# Tuning an antibody Fv against ribonuclease VapC

The starting design was an antibody Fv sitting across helices and loops of ribonuclease VapC from the TACK group. Every structure and outcome here was computed, not measured.

Target: MKISLVLDASAVAKWFVEEDESEEMRRIRDLHINGMVIIYIPSLLFVELSNALRYIGGLTPTDVINAIEALKILHLKVVSDLEVLDRAIEIAFNHSITVYDAVYVALARTTGSKLITYDKELLSKFSNIAGKASQIIKELSYTL

Starting Fv: VH: EVQLVESGGGLVQPGGSLRLSCAASEFTFSDLWMSWVRQAPGKGLEWVSVISNKGGTSYADSVKGRFTISRDNSKNTLYLQMNSLRAEDTGVYYCARIVFYALNYWGQGTLVTVSS VL: DIQMTQSPSSLSASVGDRVTITCQASQDIGLYANWYQQKPGKAPKLLIFDAKILLTGVPSRFSASGSGTDFTFTISSLQPEDIATYYCHQFRNKTMTFGQGTRLEIK

Predicted complex (target, then binder):
Amino acid sequence: MKISLVLDASAVAKWFVEEDESEEMRRIRDLHINGMVIIYIPSLLFVELSNALRYIGGLTPTDVINAIEALKILHLKVVSDLEVLDRAIEIAFNHSITVYDAVYVALARTTGSKLITYDKELLSKFSNIAGKASQIIKELSYTL
Amino acid sequence: EVQLVESGGGLVQPGGSLRLSCAASEFTFSDLWMSWVRQAPGKGLEWVSVISNKGGTSYADSVKGRFTISRDNSKNTLYLQMNSLRAEDTGVYYCARIVFYALNYWGQGTLVTVSS
Amino acid sequence: DIQMTQSPSSLSASVGDRVTITCQASQDIGLYANWYQQKPGKAPKLLIFDAKILLTGVPSRFSASGSGTDFTFTISSLQPEDIATYYCHQFRNKTMTFGQGTRLEIK
């Protein structure tokens, strides 16, 4: 049985720039490449990742474009934001978070996935499904 | 465009010291990891050292204890302090910045010659 | 440390030829192999990262593939300006290793 995951921009940025937990996030990418996990992303992620990388000092527009191409080539399962938007709106109102953040939570609930994020608000408010890569890797080692 | 300019190379006797500098322009490198790579005449590329955005360092075994990488983020400058130099340290020293877990921009290099 | 074993060490080919260079990692490095071109008297340039992703502006005749321990770099139709030494490279566990290089010449 494969475990399914949703990743947000805070998680995916670590694939491209060295930060805390970058090695753990690279292990998540390895698991995807080896067919051990299924990774879903909302179409919004491409825009949010671009913006997150833009604010990392030293990256050029060419660097960001190259990162987006690398993400496309991984063949992650892209889900239209519109498919989860009504659920995301309810989540945003019920938990007082942005609709942007709620899209990731809605996708995780809809697909039965864990959400990998480094957003403190999402980690605290959705601790039953959200975790850092280090936590998710520990869970995967128990389930194989 | 990203520019990295090395300086401080020259001729030095065995056992001597040199300090290399790498000035970054057209980008602020405080959020990025940086590296030194060297190349002996007619030989391949050899990694020397890396420094993280938070100042953590790692070194090739061939230079541990003799070389020190450092950075001054306020000046956008990377340094390599080279002590106890040996003839085998002769080569061109490049600085490079790290994105994609790769060295995506390189300086032009500065020549270090260790000879009696 | 992870060793990168590159072959051949030198290669002579004609304009228009298909050129293949291989690199083997001493342990599984996933997709985290990079390829550099160094023209005579110049600094290296990154051409390819994550085993197969061409940087913007790299000609489409360059390609690469592989995963795990075995990686391949290809020039589909050699041009005169491709005379260079080519290096594979990895960066894991805060250490880097280059292959020994492949010197490519036009005969």

H: and L: mark heavy- and light-chain residues, numbered sequentially along each chain; target residues have no prefix. CDR-H3 lay centrally, against F16, R26 and D63. CDR-H1 met the G57–G58 loop, while the light chain covered the helices bearing R26–I33 and N66–I73. Each trial modified the best design so far, called the parent.

## Trial 1

The substitutions were Y to H at position H:101 and L to I at position L:31. The tyrosine had touched W15, E18 and R26 and hydrogen-bonded to S22 and the K14 backbone; the leucine had touched I33.

The pair ranked better and became the parent. Histidine hydrogen-bonded to both E18 and R26, while isoleucine kept the I33 contact. A compact ring that donates and accepts hydrogen bonds may suit these opposite charges, though its contribution was not isolated.

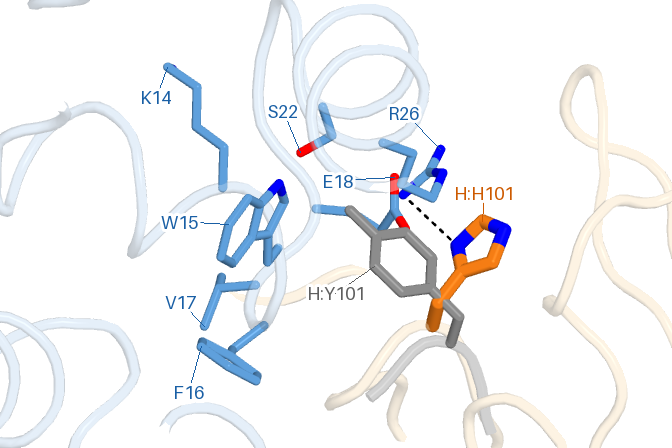
Y to H at H:101 near E18 and R26, with the old side chain gray, the new one orange and target residues blue. In every panel, a dashed line is a polar contact in that particular model; the text counts only contacts that most of the models share.

## Trial 2

This trial combined K to G at position H:54, F to W at position H:100 and L to I at position L:54. The lysine had grazed D20, and the leucine N66. The phenylalanine had nestled among F16, D63, N66 and A67, its backbone hydrogen-bonded to that of F16.

The variant was predicted to bind worse and was dropped. Tryptophan kept the backbone bond but lost A67, and glycine made no lasting contact. The indole may have fitted poorly, or the positive charge near D20 may have mattered.

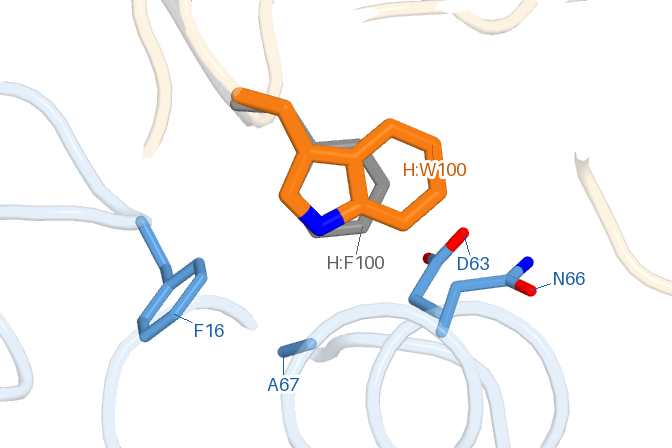
F to W at H:100, with F16, D63, N66 and A67.

## Trial 3

The lone substitution was Y to E at position L:32 in CDR-L1. The tyrosine had leaned against R26 and D30, hydrogen-bonding to both.

The calculation favored glutamate, which was carried forward. It formed a salt bridge with R26, which probably outweighed the lost hydrogen bonds and any repulsion from nearby D30.

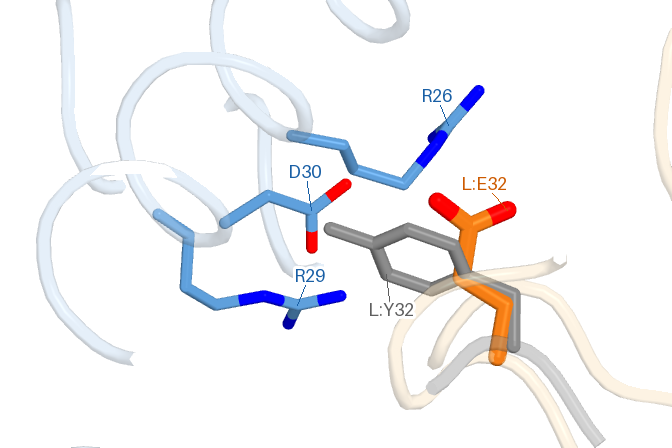
Y to E at L:32, with R26, R29 and D30.

## Trial 4

D to N at position H:31 accompanied H to F at position H:101. The aspartate had hydrogen-bonded to the G57 backbone, and the histidine to E18 and R26.

This was a far poorer predicted binder, so the parent stayed. Asparagine bonded to the I56 backbone instead. Phenylalanine touched W15 through E18 and R26 but made no hydrogen bonds. Covering charged groups without polar partners may have been costly, although either substitution could have been responsible.

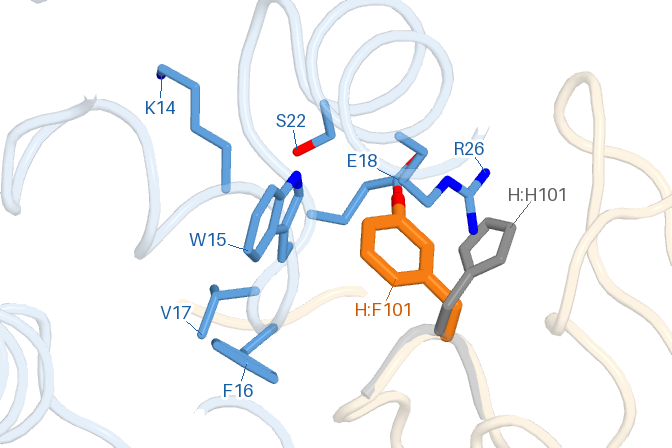
H to F at H:101, with W15, F16, V17, E18 and R26.

## Trial 5

Next came L to V at position H:32 and I back to L at position L:31. H:L32 had rested against G57 and L59, and L:I31 against R29 and I33.

The result ranked far worse and was discarded. Valine touched only G58, the restored leucine touched only I33, and H:D31 lost its bond to G57. The shorter valine may have let CDR-H1 slip along the target loop.

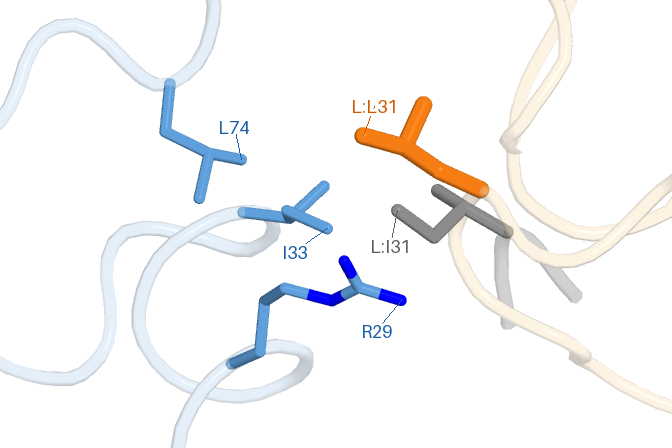
I to L at L:31, with R29, I33 and L74.

## Trial 6

The light chain received G to Y at position L:30 and F to E at position L:49. The glycine had brushed D30, while the framework phenylalanine had covered N66 and A70.

The calculation strongly disfavored the pair, and neither was kept. The complex could not be placed reliably, so contacts cannot explain the result. Crowding by tyrosine or burial of glutamate remain guesses.

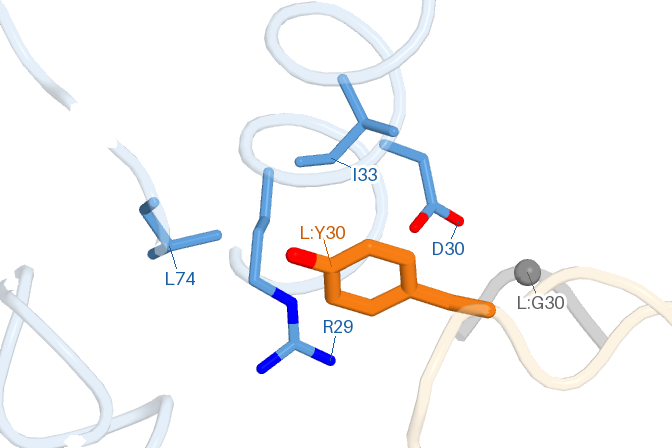
G to Y at L:30, with R29, D30, I33 and L74.

## Trial 7

The substitutions were E to Q at position H:26 and I to P at position H:98. The glutamate had no consistent target partner, and the isoleucine had only skimmed E18.

Predicted binding was far worse, leaving the parent in place. Neither new residue engaged the target steadily, but H:F100 lost its backbone bond to F16 and its N66 contact. Proline restricts backbone geometry and plausibly distorted CDR-H3.

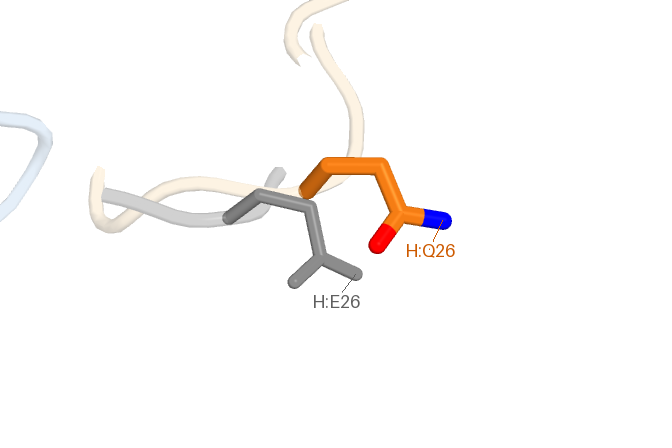
E to Q at H:26, with no target residue close enough to draw.

## Trial 8

L to A at position H:32 was tested alone, trimming the side chain that had met G57 and L59.

It ranked far worse and was rejected. Alanine made no stable contact, H:V99 lost L59, and the H:F100 backbone bond to F16 disappeared. Leucine's bulk therefore seemed to support neighboring CDR-H3 as well as reach the target.

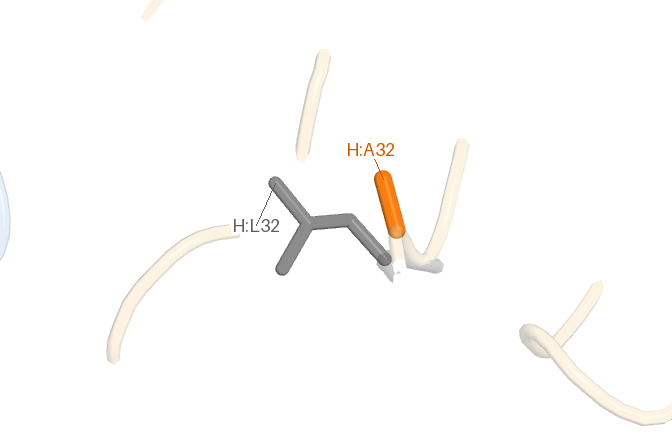
L to A at H:32, with the old binder laid onto the new pose and no target residue near enough to draw.

## Trial 9

F to N at position H:100 replaced the ring lying among F16, D63, N66 and A67 with a small amide.

The variant ranked about the same, and the parent was retained. Asparagine gave up the ring's packing but preserved the backbone bond to F16, suggesting that the main chain mattered more here than aromaticity.

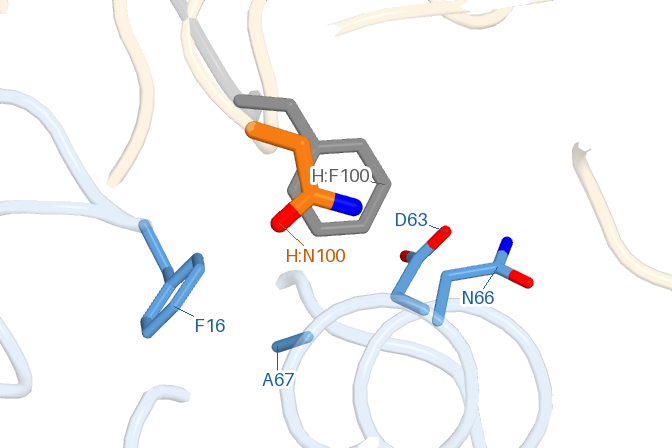
F to N at H:100, with F16, D63, N66 and A67.

## Trial 10

V to L at position H:99 was paired with I to T at position L:53. The valine had contacted L59, and the CDR-L2 isoleucine A70 and I73.

Together they made a better predicted binder and the new parent. Both kept those partners, with leucine adding V17 and D63 and threonine adding E69. Leucine's longer reach may have filled spare room, while threonine may have suited the partly polar helix face.

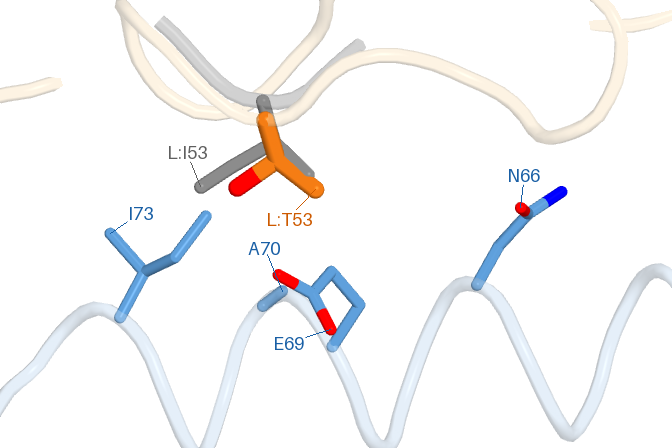
I to T at L:53, with N66, E69, A70 and I73.

## Trial 11

The heavy chain took D to L at position H:31, R to K at position H:97 and F to S at position H:100. The aspartate had bonded to the G57 backbone, the arginine had paired with D63, and the phenylalanine had lain between F16 and the D63–A67 helix.

This combination was predicted to bind far worse and was set aside. Lysine kept the salt bridge; serine kept the F16 bond and added one to W15, but left the helix. Positions H:31 and H:28 both lost their hydrogen bonds to G57. Since asparagine had been tolerated at H:100, the loosened CDR-H1 was a plausible cause.

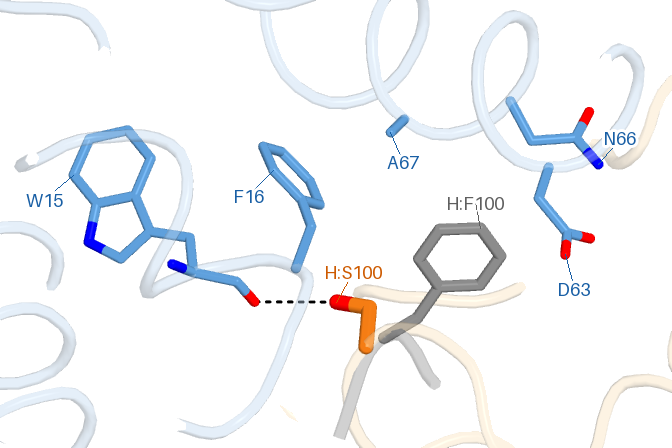
F to S at H:100, with W15, F16, D63, N66 and A67.

## Trial 12

E to A at position L:32 came with L to D at position L:55. In this parent, the glutamate had formed salt bridges with R26 and R27, and the leucine had touched N66.

Strongly disfavored by the calculation, the pair went no further. Alanine lost steady contact, while aspartate hydrogen-bonded to N66. Removing the salt bridges probably hurt, and partly burying aspartate may have added a cost.

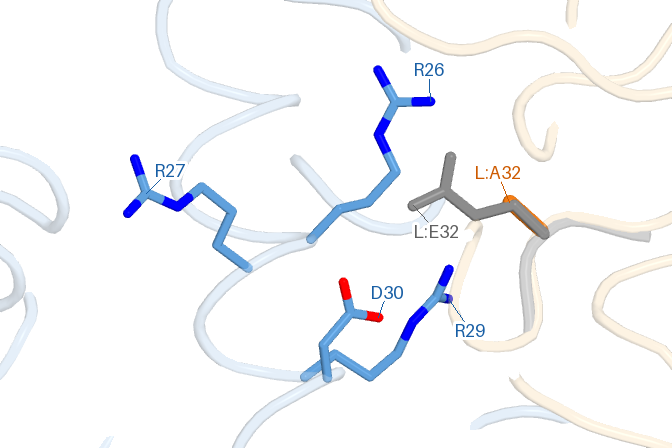
E to A at L:32, with R26, R27, R29 and D30.

## Trial 13

This trial made S to R at position H:30, F to L at position H:100 and N to S at position H:104. The serine had no regular partner, the phenylalanine had touched F16, D63, N66 and A67, and the asparagine had just reached D63.

The design ranked better and became the parent. Leucine kept the backbone bond and every partner except D63; the other new residues made no persistent contact. The contacts do not explain the gain.

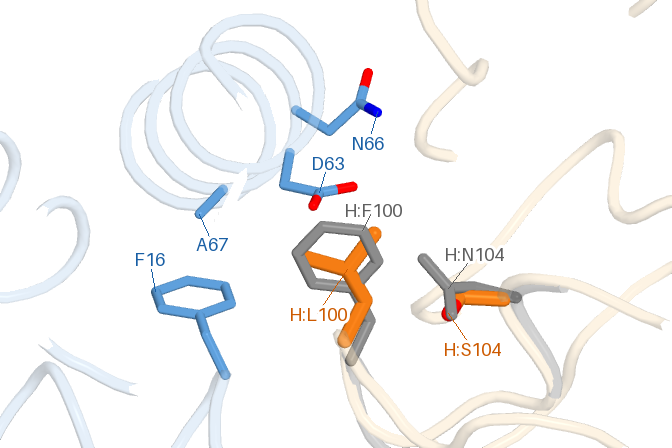
F to L at H:100 and N to S at H:104, with F16, D63, N66 and A67.

## Trial 14

The substitution was T to I at position H:28. The threonine had lain against G57, sharing a backbone hydrogen bond with it, and had also bonded to the G58 backbone.

Predicted binding was essentially unchanged, so threonine stayed. Isoleucine preserved the G57 interactions and traded the G58 hydrogen bond for packing, apparently an even exchange.

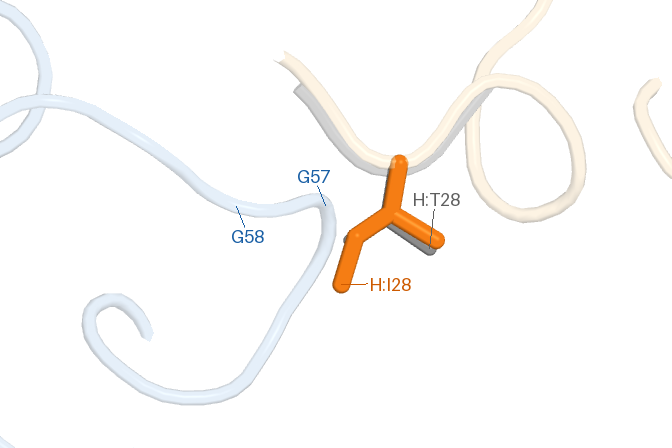
T to I at H:28, with G57 and G58.

## What the predictions favor

The best design came from trial 13, included the substitutions of trials 1, 3 and 10, and ranked far better than the start, with a confidently modelled interface.

Final Fv: VH: EVQLVESGGGLVQPGGSLRLSCAASEFTFRDLWMSWVRQAPGKGLEWVSVISNKGGTSYADSVKGRFTISRDNSKNTLYLQMNSLRAEDTGVYYCARILLHALSYWGQGTLVTVSS VL: DIQMTQSPSSLSASVGDRVTITCQASQDIGIEANWYQQKPGKAPKLLIFDAKTLLTGVPSRFSASGSGTDFTFTISSLQPEDIATYYCHQFRNKTMTFGQGTRLEIK

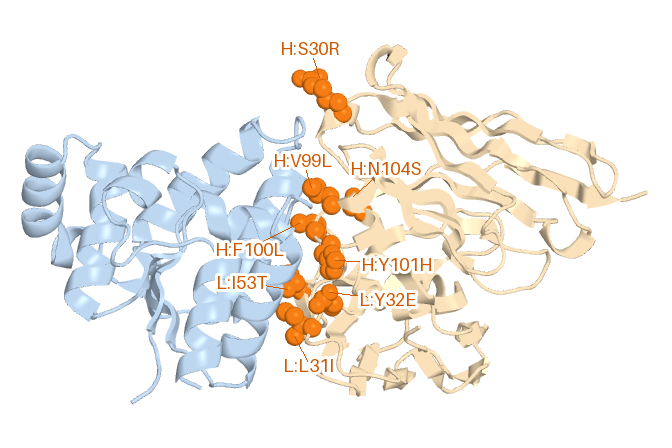
The final complex, with the target pale blue, the binder pale orange and side chains that differ from the start as orange spheres.

Around R26, the predictions favor polar partners: glutamate at L:32 facing R26 and R27, and histidine at H:101 linking E18 and R26. Near G57–L59, they favor leucine at H:32 and H:99, with H:28 and H:D31 hydrogen-bonding to the target backbone. H:100 appears to need its backbone bond to F16 more than an aromatic ring. The best design also kept L:I31 against I33, L:F49 and L:T53 along the N66–I73 helix, and salt bridges from H:K54 to D20, H:R97 to D63 and L:D50 to R29.

The clearest thing to avoid is shrinking H:32. Proline at H:98, phenylalanine at H:101, tryptophan at H:100, alanine at L:32, replacement of H:D31 and acids at L:49 or L:55 also appeared in poorer predicted binders, but only alongside other substitutions, so those warnings are less certain.